Side-chain swaps in a nanobody against a Haloprofundus DUF7344 domain-containing protein

Target, the DUF7344 protein from Haloprofundus (possibly a single domain): MAQKSNTEAVTTSRLLSSQRRVHALLALREAEAAMTLPVLVYETALREVDSPSDVTEDHLERVEITLRHVHLPKLAEFEVIRHDPDDERVSLTDDVETLESIIEAVF

Starting nanobody, numbered sequentially along the chain: QVQLQESGGGLVQPGGSLRLSCAASGSSISEYFLGWYRQPPGKQREWVATITALGTKYYADSVKGRFAISRDNAKNTVYLQMNDLKPEDTAVYYCNARYLSAESWGQGTQVTVSS

The two are predicted to dock like this:
Amino acid sequence: MAQKSNTEAVTTSRLLSSQRRVHALLALREAEAAMTLPVLVYETALREVDSPSDVTEDHLERVEITLRHVHLPKLAEFEVIRHDPDDERVSLTDDVETLESIIEAVF
Amino acid sequence: QVQLQESGGGLVQPGGSLRLSCAASGSSISEYFLGWYRQPPGKQREWVATITALGTKYYADSVKGRFAISRDNAKNTVYLQMNDLKPEDTAVYYCNARYLSAESWGQGTQVTVSS
């Protein structure tokens, strides 16, 4: 009982340690659909700026690198997302309880 | 690499309309974020409109309600419908496409709004 509660808190804390990872989750949540990595990169970058005109090549490169190598692997490890290897689509899992905890912590 | 070619520019009187097209080749634009920019005479290039791969549309304040961006993935083309044109809309209009960090520009098409 106590170990399960501590594990959930550590998991939530790890997932919330990056605003970019949170923005990617929110993009997937708001779309309610699977998307490919290029689409998710831009959707995530848009949430980090005030206007689409502020998205730069360097910004997109940093978003892509960190999503590909850090954030998506971590989200998949904790079973928050699914990645379809056949067409490289990313979507949220059906685990609503985990997602609601993350969403509530961001607000 | 995607290559972009704009068309549809021209001379139009104030209050008139034009439709710009941007034909893409080399790659499908279905996953691209597409936009229009413009460079008025003697000024820096400025953002006009963006349409995302998911179909969400954004506009600069100066064109909201008058311009409409759209895309036709089957024709590999993005459009800018420009209504109620004003002299300050006079510029070279550029199509822009982004895929991950890569960015492509068209050569531009001239729009002139004058009496």

All structures were computed, and each reported effect reflects a model's assessment of the interface rather than a measurement.

1. Ala53Leu and Tyr58Arg, both in CDR2, were predicted to impair binding severely. In the starting template, Ala53 had touched target Val39, and Tyr58 had rested against target Leu46 and Pro52. The mutant could not be placed reliably. Extra bulk or a charge beside these nonpolar residues may have been responsible.

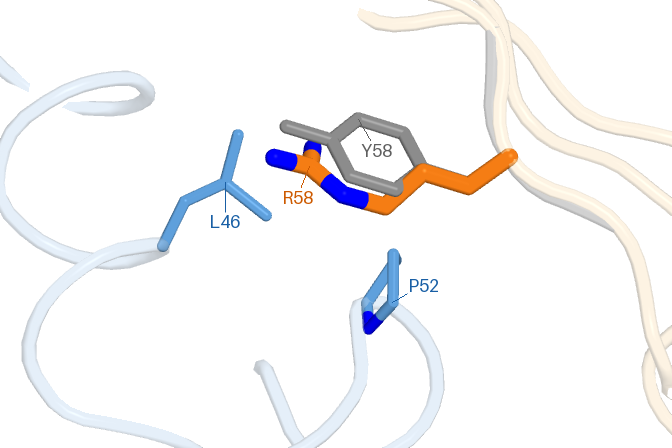
Tyr58Arg is overlaid on the earlier pose near target Leu46 and Pro52, with the old side chain gray, the new one orange and target residues blue. These views use one predicted model apiece and draw its polar contacts as dashes; the text counts only contacts that most of the models share.

2. Glu31Ser in CDR1 was predicted to impair binding. Glutamate had hydrogen-bonded to target Thr36 while lying against both Thr36 and Val39. Serine kept the bond but lost the packing, suggesting that the longer side chain offered more than a polar tip.

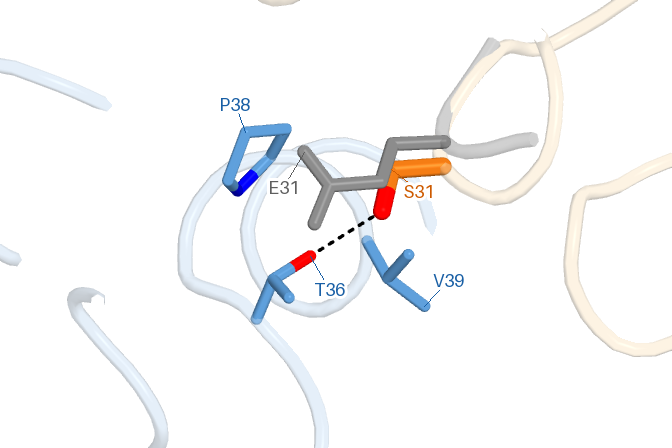
Glu31Ser is shown with target Thr36, Pro38 and Val39.

3. Thr56Arg in CDR2 with Tyr99His in CDR3 left predicted binding essentially unchanged. Thr56 had lacked a consistent partner, whereas arginine formed salt bridges with target Glu30 and Glu43. It also approached target Arg47, whose positive charge may have offset the attraction. His99 touched target Pro38 as tyrosine had. The template stayed.

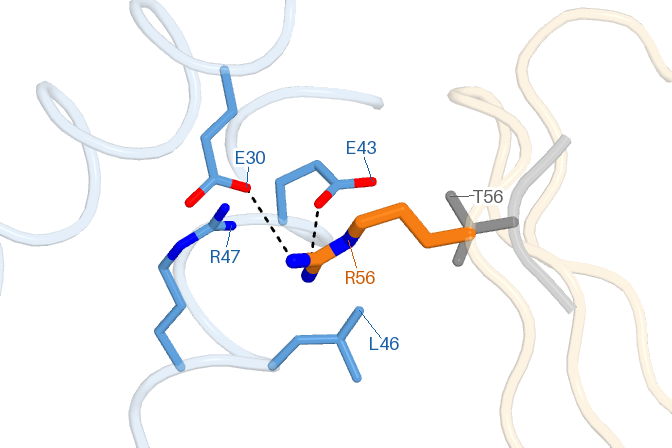
Thr56Arg is shown with target Glu30, Glu43, Leu46 and Arg47.

4. Phe33Val in CDR1 and Ser101Tyr in CDR3 were together predicted to improve binding. Valine kept phenylalanine's contact with target Tyr42 but gave up Glu43. Ser101 had reached only target Glu61, while tyrosine lay along Glu57, Leu60 and Glu61 and hydrogen-bonded to Glu64, which binder Leu100 stopped touching. A ring with a hydroxyl plausibly suited this partly acidic, partly nonpolar helix, although neither swap was tested alone. This mutant became the template.

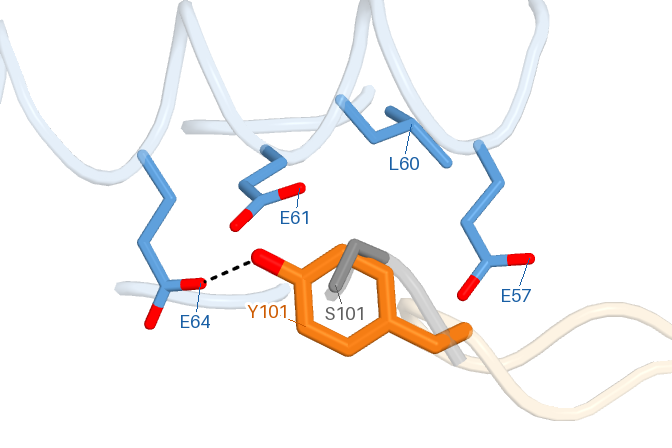
Ser101Tyr is shown with target Glu57, Leu60, Glu61 and Glu64.

5. Pairing Val33Leu with Thr56Arg made no appreciable difference to predicted binding. Leucine met target Tyr42 just as valine had, and Arg56 again bridged to target Glu30 and Glu43 while sitting near Arg47. Binder Thr52 and Leu54 picked up packing against target Glu43 and Met35, respectively. The added contacts brought no net gain, and neither swap was kept.

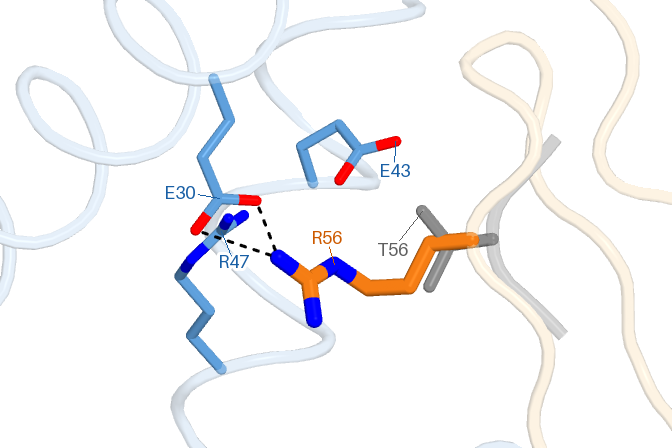
Thr56Arg is shown beside target Glu30, Glu43 and Arg47.

6. For Thr52Phe with Tyr58Trp, the prediction was a large impairment of binding. No dependable arrangement of the complex emerged. Phenylalanine lacked the hydroxyl through which Thr52 had bonded to target Glu43, and tryptophan enlarged the ring that had covered target Leu46 and Pro52. The lost bond or crowding could have been the cause.

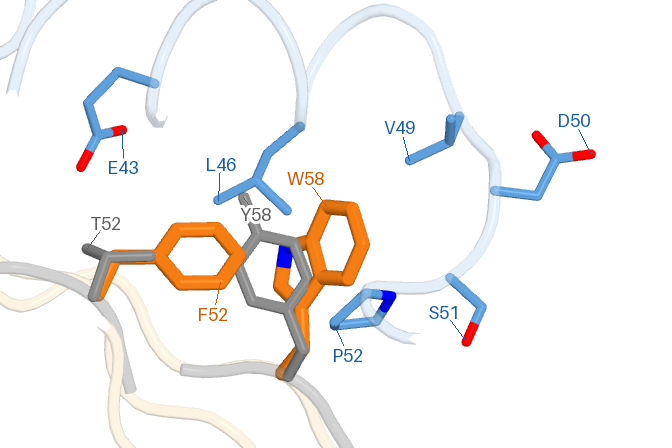
Thr52Phe and Tyr58Trp are shown with target Glu43, Leu46 and Val49 through Pro52.

7. Glu31Thr was predicted to impair binding. Threonine still touched target Val39 but lost both the bond and the packing at Thr36, and a new hydrogen bond from binder Arg98 to target Tyr42 did not compensate. Like serine, it seemed too short to do all of glutamate's work.

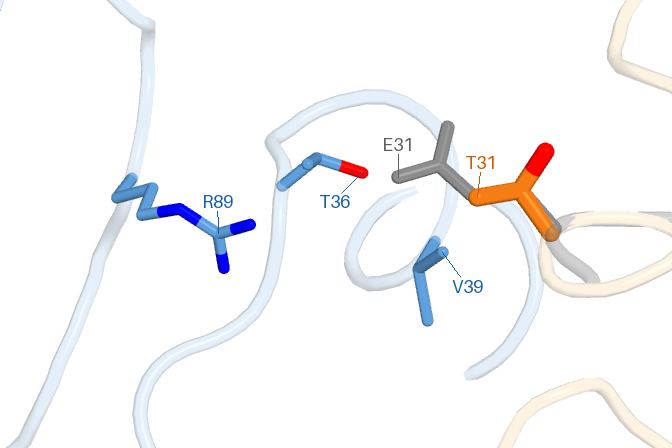
Glu31Thr is shown with target Thr36, Val39 and Arg89.

8. The mutant carrying Ala53Gly and Tyr58Asn was predicted to impair binding greatly. Glycine lost alanine's contact with target Val39, and asparagine retained target Pro52 but not Leu46. Binder Tyr101 also let go of target Glu57. Although binder Thr52 and Leu54 gained packing against target Glu43 and Met35, removing nonpolar surface from CDR2 probably cost more.

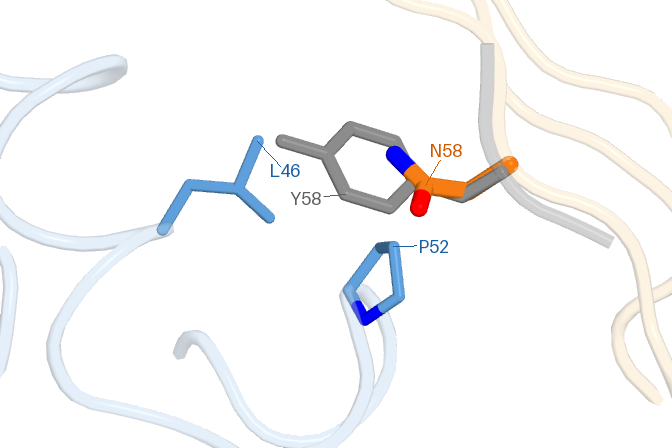
Tyr58Asn is shown with target Leu46 and Pro52.

9. Thr52Ser alone was predicted to improve binding. Serine preserved the hydrogen bond to target Glu43 with one methyl group fewer. Binder Leu54 now touched target Met35 and bonded through its backbone to Glu43, and binder Arg98 bonded to target Tyr42. The smaller residue may have let CDR2 settle more snugly. Ser52 joined Val33 and Tyr101 in the template.

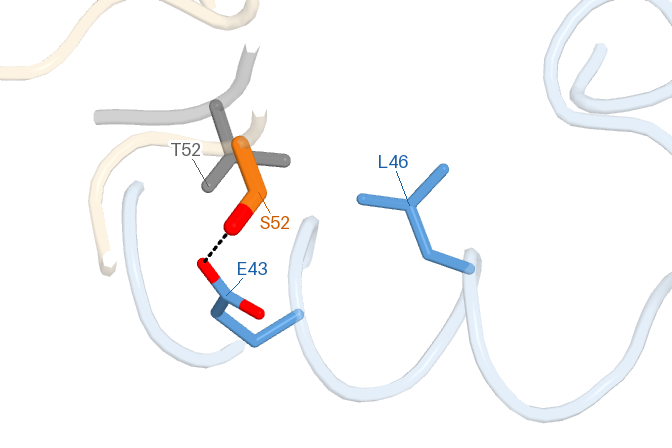
Thr52Ser is shown with target Glu43 and Leu46.

10. With Tyr99His and Ala102Leu in CDR3, predicted binding stayed about level. Histidine replaced tyrosine against target Pro38, and neither alanine nor leucine at 102 engaged the target consistently. The larger side chain apparently had nothing to pack against, and the template was retained.

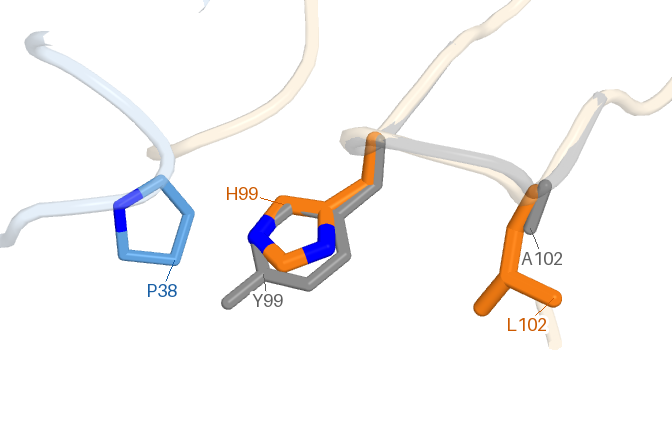
Tyr99His and Ala102Leu are shown with target Pro38.

11. Glu31Thr combined with Ser52Gly was predicted to impair binding sharply. The model found no trustworthy placement. Threonine had already proved a weaker substitute for Glu31 at target Thr36, and glycine removed the hydroxyl that bonded to target Glu43. Losing both polar anchors was a plausible explanation.

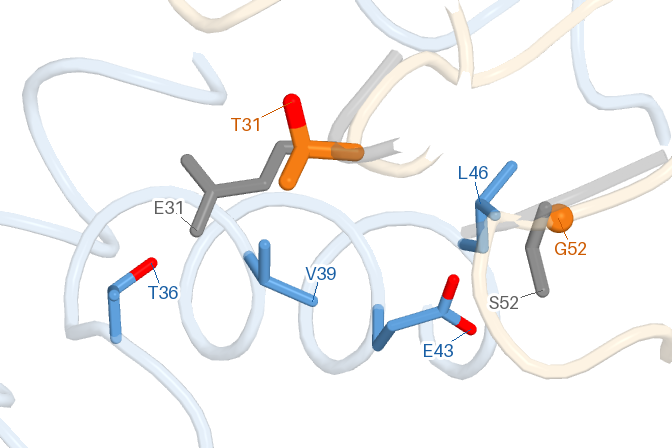
Glu31Thr and Ser52Gly are shown with target Thr36, Val39, Glu43 and Leu46.

12. Val33Phe and Tyr58Trp were predicted to impair binding heavily. The restored phenylalanine touched target Leu46 as well as Tyr42, and tryptophan kept tyrosine's partners, target Leu46 and Pro52. The contacts therefore did not explain the drop, though two enlarged side chains meeting at Leu46 may have fitted poorly.

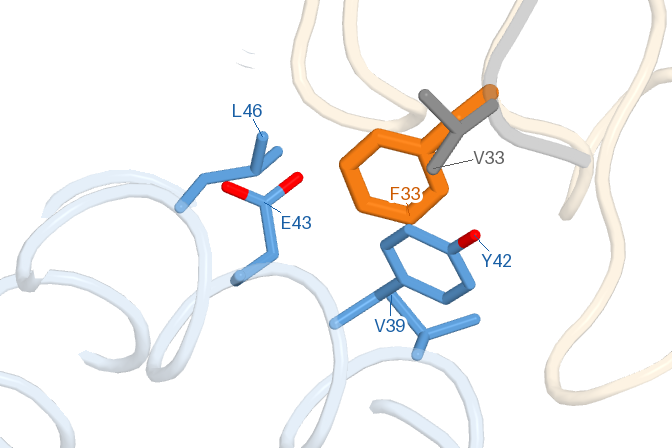
Val33Phe is shown with target Val39, Tyr42, Glu43 and Leu46.

13. Glu31Ile with Thr56Ser produced a large predicted impairment of binding. Isoleucine touched target Val39 but, having no polar group, could not replace the bond to Thr36, and it lost the packing there too. Binder Ala53 also left Val39. Ser56 kept the hydrogen bond that Thr56 made to target Glu30 in this template, making position 31 the likelier cause.

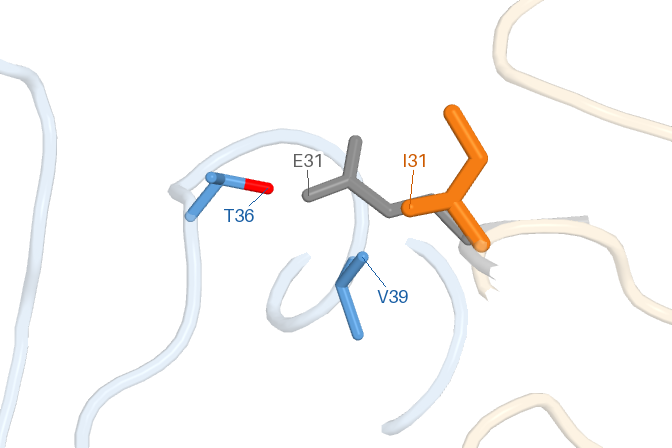
Glu31Ile is shown with target Thr36 and Val39.

14. Two lysine swaps, Glu31Lys and Leu54Lys, were predicted to impair binding drastically. The mutant's position on the target was left uncertain. One swap reversed the charge beside target Thr36 and Val39, while the other put a charge where leucine had nestled against target Ala31, Met35 and Glu43. Despite the target's many acidic residues, these largely uncharged sites seemed ill suited to a pair of lysines.

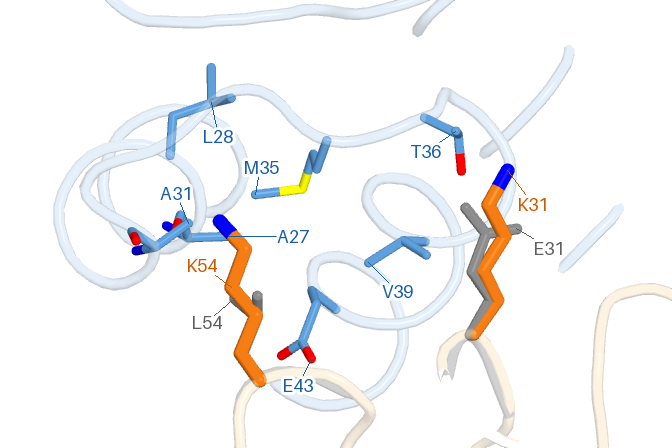
Glu31Lys and Leu54Lys are overlaid on the earlier pose near target Ala31, Met35, Thr36, Val39 and Glu43.

15. Ser52Lys plus Leu100Ile was predicted to impair binding profoundly. No credible docked arrangement resulted. Lysine could in principle have paired with target Glu43, but it was much longer than the serine bonded there. Isoleucine changed the branching of the CDR3 side chain touching target Pro38. Crowding at 52 seemed plausible, though the effects could not be separated.

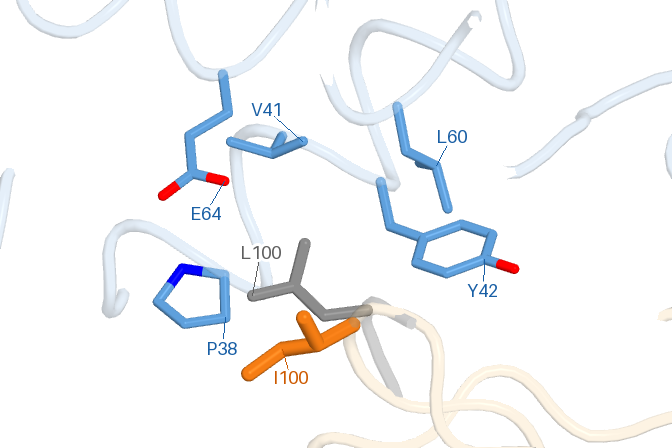
Leu100Ile is overlaid on the earlier pose near target Pro38, Val41, Tyr42, Leu60 and Glu64.

16. Tyr99His by itself had no clear effect on predicted binding. Either ring rested against target Pro38, which suggested that this contact needed a flat surface more than tyrosine's hydroxyl. The template kept Tyr99.

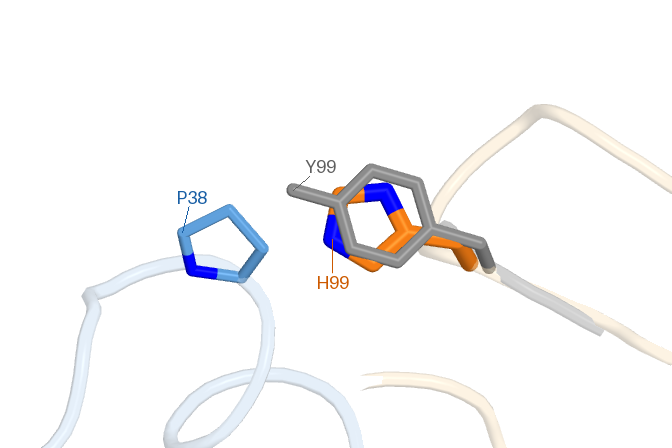
Tyr99His is shown with target Pro38.

17. Tyr58Ser was predicted to impair binding severely. Serine still touched target Pro52 but no longer reached Leu46, and binder Arg98 lost its bond to target Tyr42. This single swap showed the importance of Tyr58, probably as a well-fitting cover for both nonpolar residues. It was not carried forward.

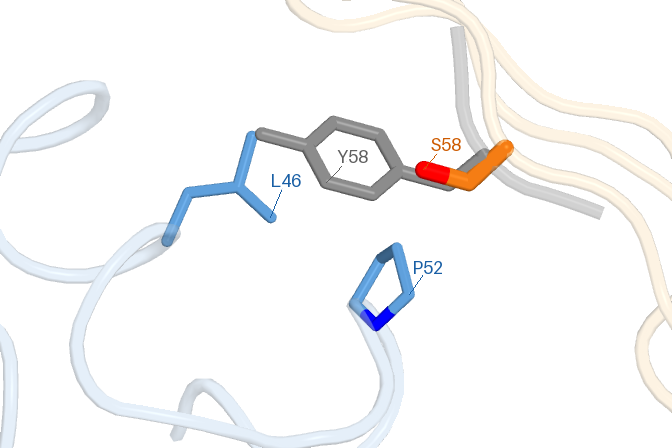
Tyr58Ser is shown with target Leu46 and Pro52.

The best design was the template from mutant 9, carrying Phe33Val, Thr52Ser and Ser101Tyr. It was predicted to bind better than the starting nanobody, with moderate confidence in the modelled interface.

Final nanobody: QVQLQESGGGLVQPGGSLRLSCAASGSSISEYVLGWYRQPPGKQREWVATISALGTKYYADSVKGRFAISRDNAKNTVYLQMNDLKPEDTAVYYCNARYLYAESWGQGTQVTVSS

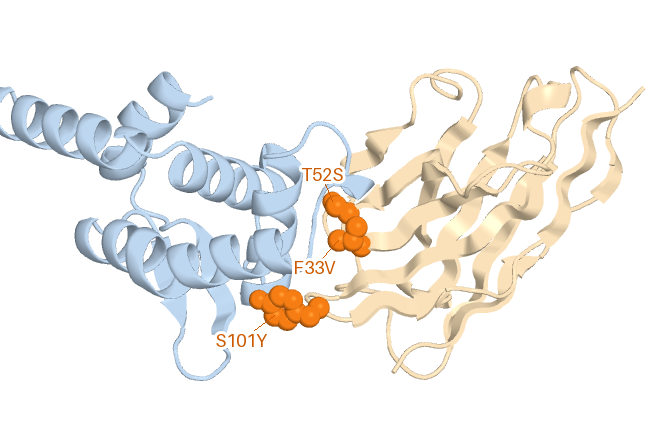
The final complex is shown with the target pale blue, the binder pale orange and the side chains differing from the start as orange spheres.

Against this target, the predictions favored a closely fitted CDR2. Tyr58 covered target Leu46 and Pro52, with binder Trp47 and Thr50 also meeting Pro52, and a small hydroxyl-bearing Ser52 bonded to target Glu43. Ala53 against target Val39 and Leu54 against target Ala31 and Met35 supplied nonpolar packing, although neither was varied alone. In CDR1, glutamate was favored at 31, where it both packed and bonded at target Thr36. Val33 against target Tyr42 and Tyr101 along the helix from target Glu57 to Glu64 were favored as a pair. Binder Arg98, never swapped, bonded to target Tyr42 and the Val55 backbone, while binder Tyr99 and Leu100 covered target Pro38.

Binder positions 56, 99 and 102 appeared tolerant of the swaps tried, and salt bridges from 56, beside target Arg47, brought no predicted gain. The predictions argued against shortening Glu31 or replacing Tyr58. On the weaker evidence of paired swaps, they also disfavored bulk or glycine at 52 and 53, and lysine at 31 and 54.